A nanobody against a helix-turn-helix protein from Holdemania

The starting design is a 124-residue nanobody, modelled against a largely helical patch of a DNA-binding helix-turn-helix protein from Holdemania. Every structure and binding outcome here comes from computation, not measurement.

Target sequence: MDYNQILAKRIQELCELKQISLEMLSQKARISERTLTRIVNGLYKNPGMATIFRIAYALDMTMAEFLDFPEINDYEFSEPGWEDPEL

Starting nanobody: QLQLVESGGGLVQAGGSLRLSCTASGRTQAMGWFRQGPGKEREFVASINWQVDSTYYADSVKGRFTISRDNAKNTLYLQMNSLKSEDTAVYYCAKSDEYMGPDGYRSPRGFDVWGKGTRVTVSS

The two are predicted to dock like this:
Amino acid sequence: MDYNQILAKRIQELCELKQISLEMLSQKARISERTLTRIVNGLYKNPGMATIFRIAYALDMTMAEFLDFPEINDYEFSEPGWEDPEL
Amino acid sequence: QLQLVESGGGLVQAGGSLRLSCTASGRTQAMGWFRQGPGKEREFVASINWQVDSTYYADSVKGRFTISRDNAKNTLYLQMNSLKSEDTAVYYCAKSDEYMGPDGYRSPRGFDVWGKGTRVTVSS
Repeated sequence: MDYNQILAKRIQELCELKQISLEMLSQKARISERTLTRIVNGLYKNPGMATIFRIAYALDMTMAEFLDFPEINDYEFSEPGWEDPEL
Repeated sequence: QLQLVESGGGLVQAGGSLRLSCTASGRTQAMGWFRQGPGKEREFVASINWQVDSTYYADSVKGRFTISRDNAKNTLYLQMNSLKSEDTAVYYCAKSDEYMGPDGYRSPRGFDVWGKGTRVTVSS
């Protein structure tokens, strides 16, 4: 499972748990509905930390609480795009 | 050919059991079962958000029907127990490839692809 799919699954789980619509989440996070829809469907490659932060806060969570799940903490960033090219 | 392949319908006595299955091809975000009885509108039966394993049931089937899946086979199941005559209907499998929020999978509008239906007849 790729990084963007791991985040998409987490956001879907939280939307289901909190019963928040994508329209409301878009408004609270100040992220366009189009961008949010792509993120929650795993179609937006590499959402930035600031974007994830805004989503977490829109869900009434700290970033620590949002990231407290095994799939992200066990993810290995081993593809060439994640490695430091200076190594 | 349809992306959805249904099976398991048939004739069963009241109080009996049936298991419906539906195999999909392609990406699956959610799948569900709907039914249409004689002279009635299509109604929601059960659905599952495939990605997060959340399940939803119509009140009329809670405790009697169980929706489940097999990821390896991309197959949806509906175990129907304690069948009643009012469960007689054509049962439709439906699939979506897009997450649309928490309530998107209790309505036909949340689903993009539909099977041809399989008939379930419950005799007394």

Numbering runs sequentially along each chain, with no antibody scheme. The binder's Tyr99 lies against target Gln12, Cys15, Glu16 and Val40, hydrogen bonding to Glu16 and, through its backbone, to Asn41. Binder Gln29 and Asn49 hydrogen bond to target Gln12, and binder Tyr56 to Glu16. The binder's Val52 rests on target Glu13, and its Pro102 on the target loop residues Gln19 and Ile20.

The first trial tests proline 102 to serine. The verdict is a predicted loss. The proline ring covers target Gln19 and Ile20, whereas serine meets Glu16 instead. The loop probably suits a rigid, nonpolar neighbour, and the starting design remains the current lead.

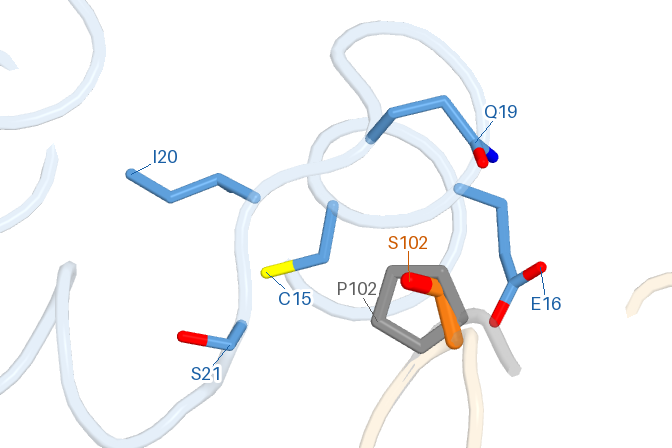
Proline 102 to serine, with the old side chain gray, the new one orange and target residues, including Glu16, Gln19 and Ile20, blue. These views use one predicted model apiece and draw its polar contacts as dashes; only those that persist from model to model count as bonds in the text.

Applied to the current lead, tyrosine 99 to alanine strongly disfavors predicted binding. The variant cannot be placed reliably on the target. A methyl group can neither span the surface from target Gln12 to Val40 nor hydrogen bond to Glu16, which likely explains the loss.

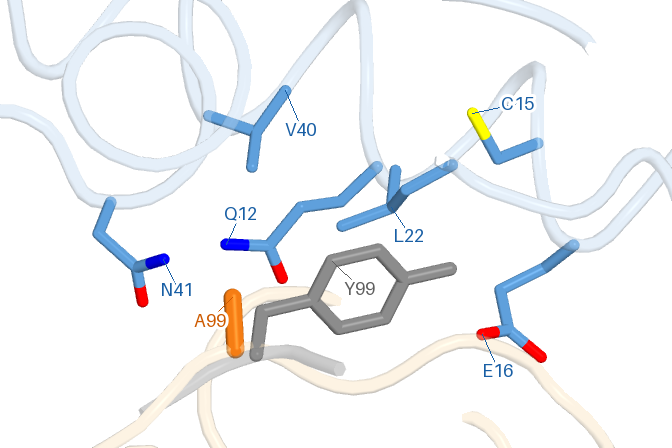
Tyrosine 99 to alanine, overlaid on the earlier pose beside target Gln12, Glu16 and Val40.

After valine 52 to leucine, the computed affinity is about the same. The longer side chain keeps target Glu13 and also reaches Lys9, Gln12 and Glu16. These polar residues may offer little reward for extra hydrocarbon, and valine stays.

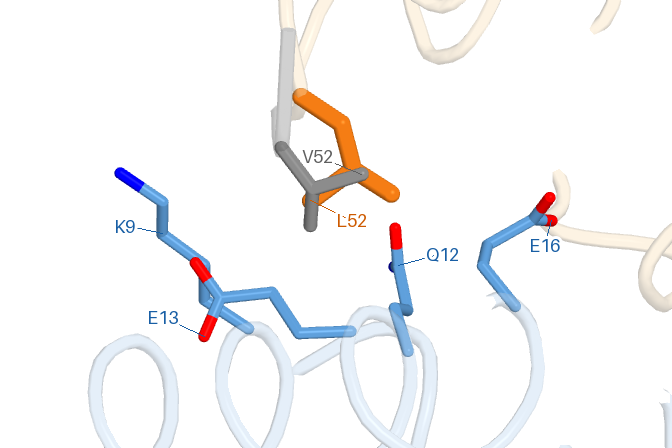
Valine 52 to leucine, with target Lys9, Gln12, Glu13 and Glu16.

For glutamate 98 to tyrosine, the predicted verdict is neutral. Glutamate only grazes target Thr37 and Asn41, while the ring settles against Asn41 and Leu43. The closer fit brings no evident benefit, so the swap is set aside.

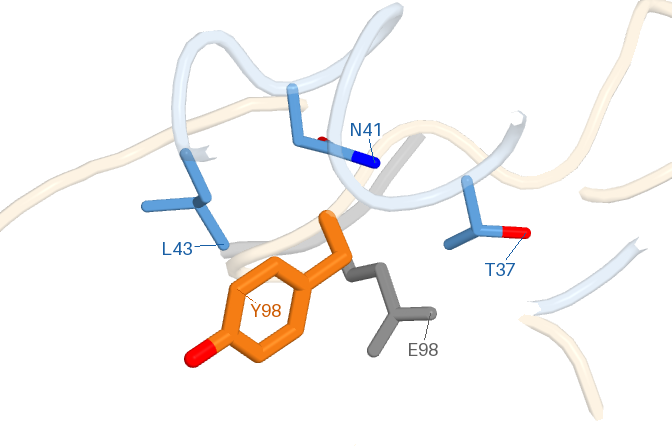
Glutamate 98 to tyrosine, with target Thr37, Asn41 and Leu43.

Applied together, glutamate 98 to lysine and tyrosine 99 to phenylalanine strongly disfavor modelled binding. No dependable arrangement of the complex emerges. One swap reverses a charge near target Thr37 and Asn41, and the other removes the hydroxyl that can bond to Glu16. Either or both could be responsible, and neither is kept.

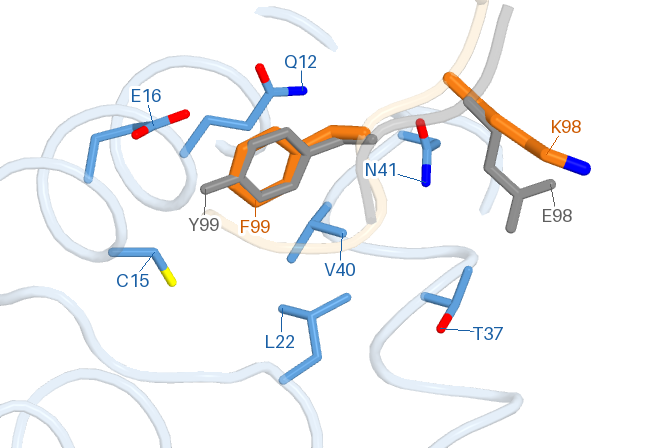
Glutamate 98 to lysine and tyrosine 99 to phenylalanine, with target Glu16, Thr37 and Asn41.

After asparagine 49 to valine, the predicted affinity is higher. The hydrogen bond to target Gln12 disappears, and valine only brushes Gln12 and Glu16. Elsewhere, binder Tyr56 gains a hydrogen bond to target Gln19, and binder Glu98 closes onto target Thr37. A compact nonpolar residue may let the surrounding interface seat better. This variant becomes the current lead.

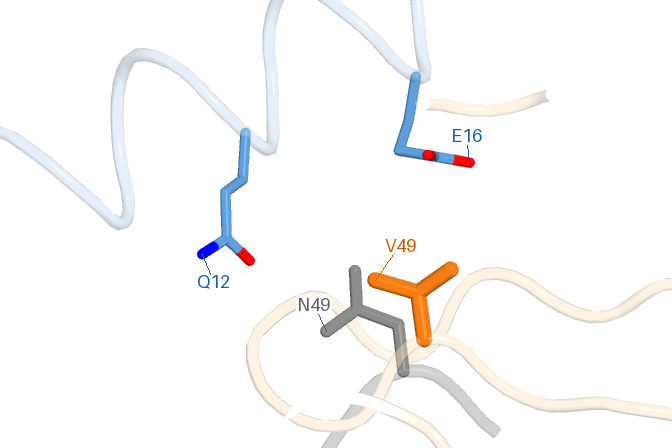
Asparagine 49 to valine, with target Gln12 and Glu16.

The next trial tests proline 102 to serine in this new background. The verdict is a large predicted loss. Proline here contacts target Cys15, Gln19 and Ile20. Serine meets Glu16 and Gln19 and bonds to the Ile20 backbone, while binder Glu98 loses its contact with target Thr37. The new hydrogen bond apparently cannot replace the ring's shape and stiffness, so proline stays.

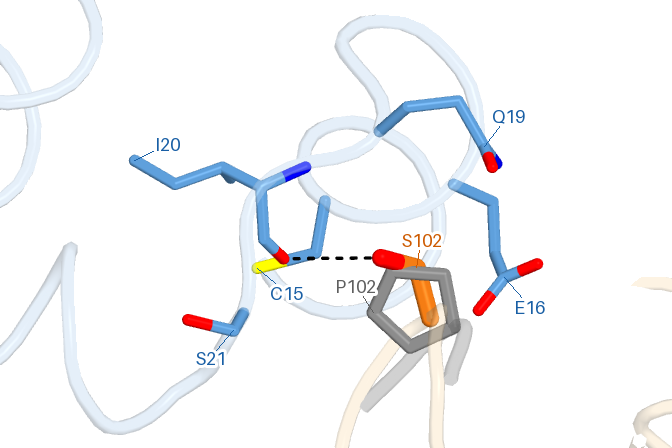
Proline 102 to serine, with target Cys15, Glu16, Gln19 and Ile20.

Applied to the current lead, serine 54 to tyrosine is neutral for predicted binding. Both side chains touch target Glu16. Tyrosine adds Leu17, and binder Tyr56 also comes to rest on Glu16. There seems to be room for a ring but little profit in it, and serine is retained.

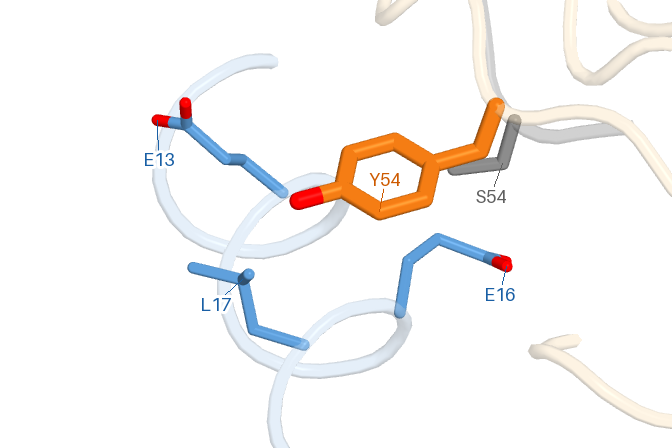
Serine 54 to tyrosine, with target Glu13, Glu16 and Leu17.

After tyrosine 99 to tryptophan, the expected affinity is much lower. Tryptophan preserves the current contacts with target Gln12, Glu16, Leu22 and Val40, keeps the bonds to Glu16 and Asn41, and adds Cys15. Binder Tyr56 does lose its bond to target Gln19, but the contacts hardly explain so large a drop. The swap is dropped.

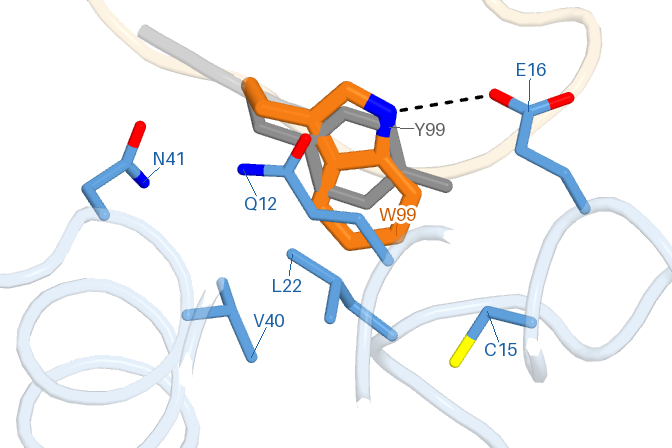
Tyrosine 99 to tryptophan, with target Gln12, Cys15, Glu16, Leu22 and Val40.

For glycine 101 to serine, the verdict is a large computed loss. Glycine skims target Glu16 and Leu22, and with serine the nanobody's placement becomes uncertain. The binder loop may lack room for a side chain or need a backbone turn that favors glycine. The current lead stands.

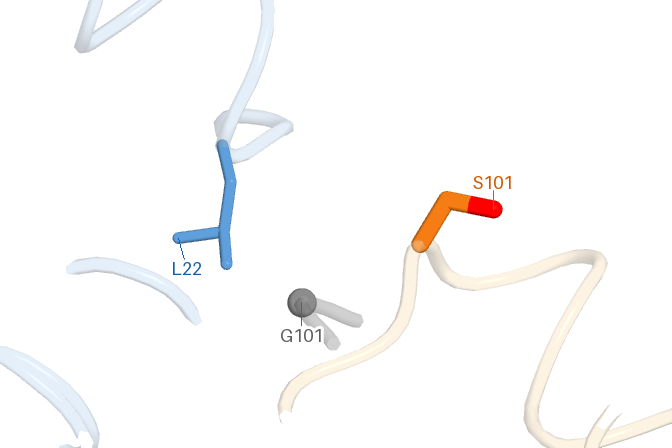
Glycine 101 to serine, overlaid on the earlier pose beside target Leu22.

Applied to the current lead, alanine 30 to isoleucine favors predicted binding. Neither residue makes lasting contact with the target, so the effect is presumably indirect, perhaps through firmer packing within the nanobody. Binder Ser54 gains a hydrogen bond to target Glu16 and binder Tyr56 leans against that glutamate, while binder Tyr99 gives up target Leu22 and Val40. Ile30 is carried forward with Val49.

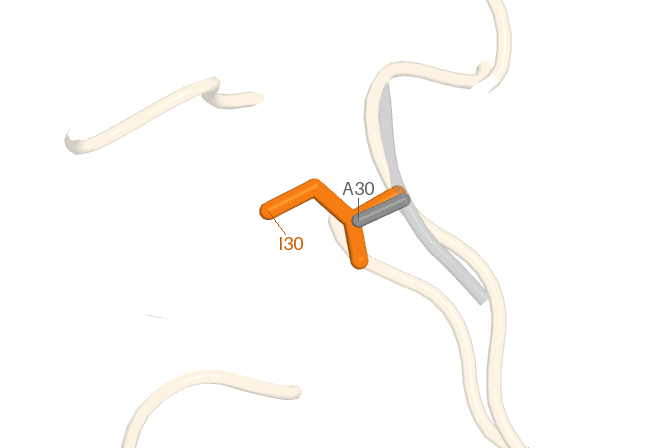
Alanine 30 to isoleucine, with no target residue near enough to draw.

After glycine 104 to tyrosine, the modelled affinity is essentially unchanged. Neither residue engages the target consistently. Binder Val49 gains contact with target Glu16, to no evident advantage, and the swap is not adopted.

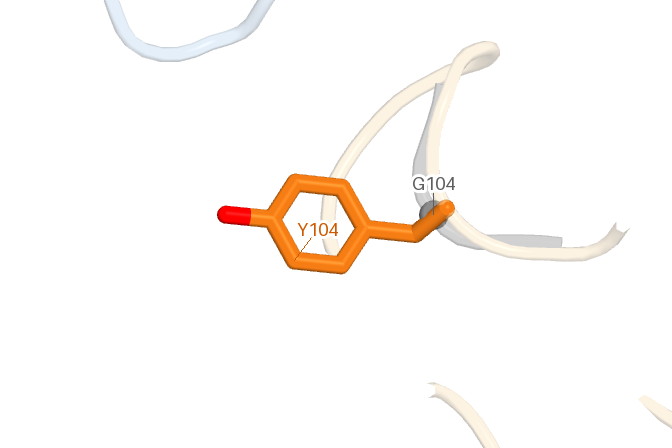
Glycine 104 to tyrosine, with no target residue near enough to draw.

Another trial pairs glutamine 51 to asparagine with methionine 100 to tyrosine. The verdict is a large predicted loss. In the current lead, Gln51 lightly touches target Met1, Lys9 and Gln12, and the binder's Met100 grazes target Leu22 and Thr37. The variant has no trustworthy binding geometry and is discarded. A bulky ring might disturb the binder loop carrying Tyr99, but the effects of the swaps cannot be separated.

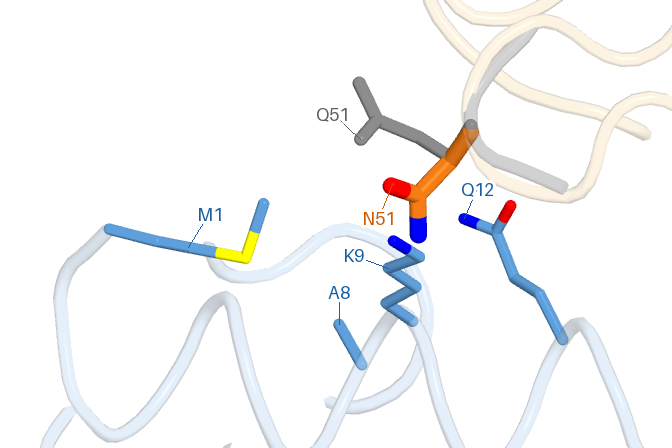
Glutamine 51 to asparagine, overlaid on the earlier pose beside target Met1, Lys9 and Gln12.

Applied to the current lead, which now carries Ile30, glycine 101 to serine strongly disfavors predicted binding. Glycine still sits at the edge of target Glu16 and Leu22, and the serine variant again finds no clear placement. The repetition suggests a local need for glycine, which stays.

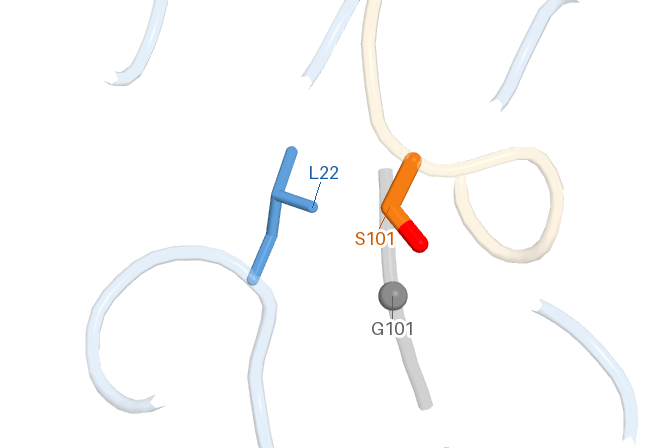
Glycine 101 to serine, with target Leu22.

After glycine 104 to tyrosine together with tyrosine 105 to leucine, the computed affinity is higher. Tyr104 still has no persistent target contact, while Leu105 brushes target Glu16, which the old tyrosine does not reliably reach. Binder Val49 also closes onto Glu16, as it does with Tyr104 alone. Since that single swap is neutral, the gain probably depends on Leu105, by itself or with its neighbour, though so faint a contact explains little. Both swaps enter the current lead.

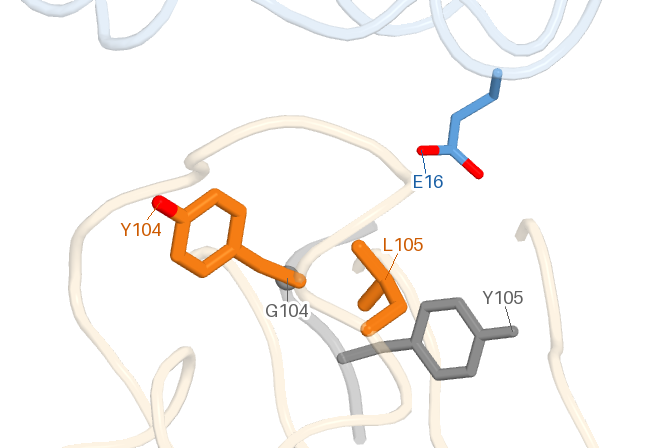
Glycine 104 to tyrosine and tyrosine 105 to leucine, with target Glu16.

For serine 54 to tyrosine combined with tyrosine 99 to glutamate, the verdict is a large predicted loss. Both original residues hydrogen bond to target Glu16, and without them the complex cannot be modelled with confidence. A carboxylate at position 99 could repel Glu16. The earlier neutral result for Tyr54 also points toward Glu99, but it predates the Ser54 hydrogen bond, so both swaps may contribute. Neither is kept.

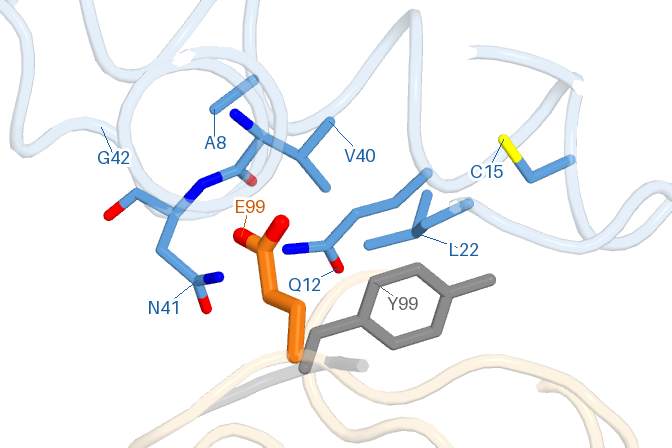
Tyrosine 99 to glutamate, overlaid on the earlier pose beside target Gln12, Cys15, Val40 and Asn41.

The best design overall carries Ile30, Val49, Tyr104 and Leu105. It is predicted to bind far better than the start, and its interface is modelled with confidence.

Final nanobody: QLQLVESGGGLVQAGGSLRLSCTASGRTQIMGWFRQGPGKEREFVASIVWQVDSTYYADSVKGRFTISRDNAKNTLYLQMNSLKSEDTAVYYCAKSDEYMGPDYLRSPRGFDVWGKGTRVTVSS

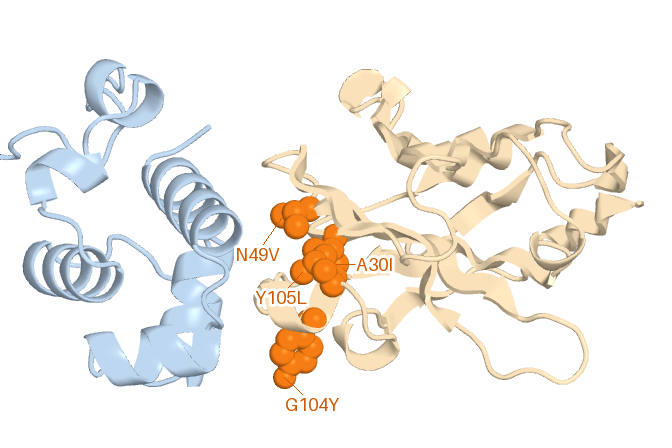
The whole final complex, with the target pale blue, the binder pale orange and side chains that differ from the start as orange spheres.

The predictions favor a binder that surrounds target Glu16, with hydrogen bonds from its own Ser54, Tyr56 and Tyr99 and a small nonpolar Val49 alongside. Around this centre, binder Gln29 bonds to target Gln12, binder Tyr56 to target Gln19, and the Tyr99 backbone to target Asn41. The binder's Val52 covers target Gln12 and Glu13, its Glu98 meets Thr37, and its Pro102 fits against Cys15, Gln19 and Ile20. Binder Ile30, and Leu105 paired with Tyr104, appear to help with little direct contact.

The predictions also favor keeping the binder's tyrosine at 99, glycine at 101 and proline at 102. They argue against alanine or tryptophan at 99, serine at 101 or 102, and the pairs Lys98 with Phe99, Asn51 with Tyr100, and Tyr54 with Glu99. The larger side chains tried singly at 52, 54 and 98 touch more of the target without improving predicted binding.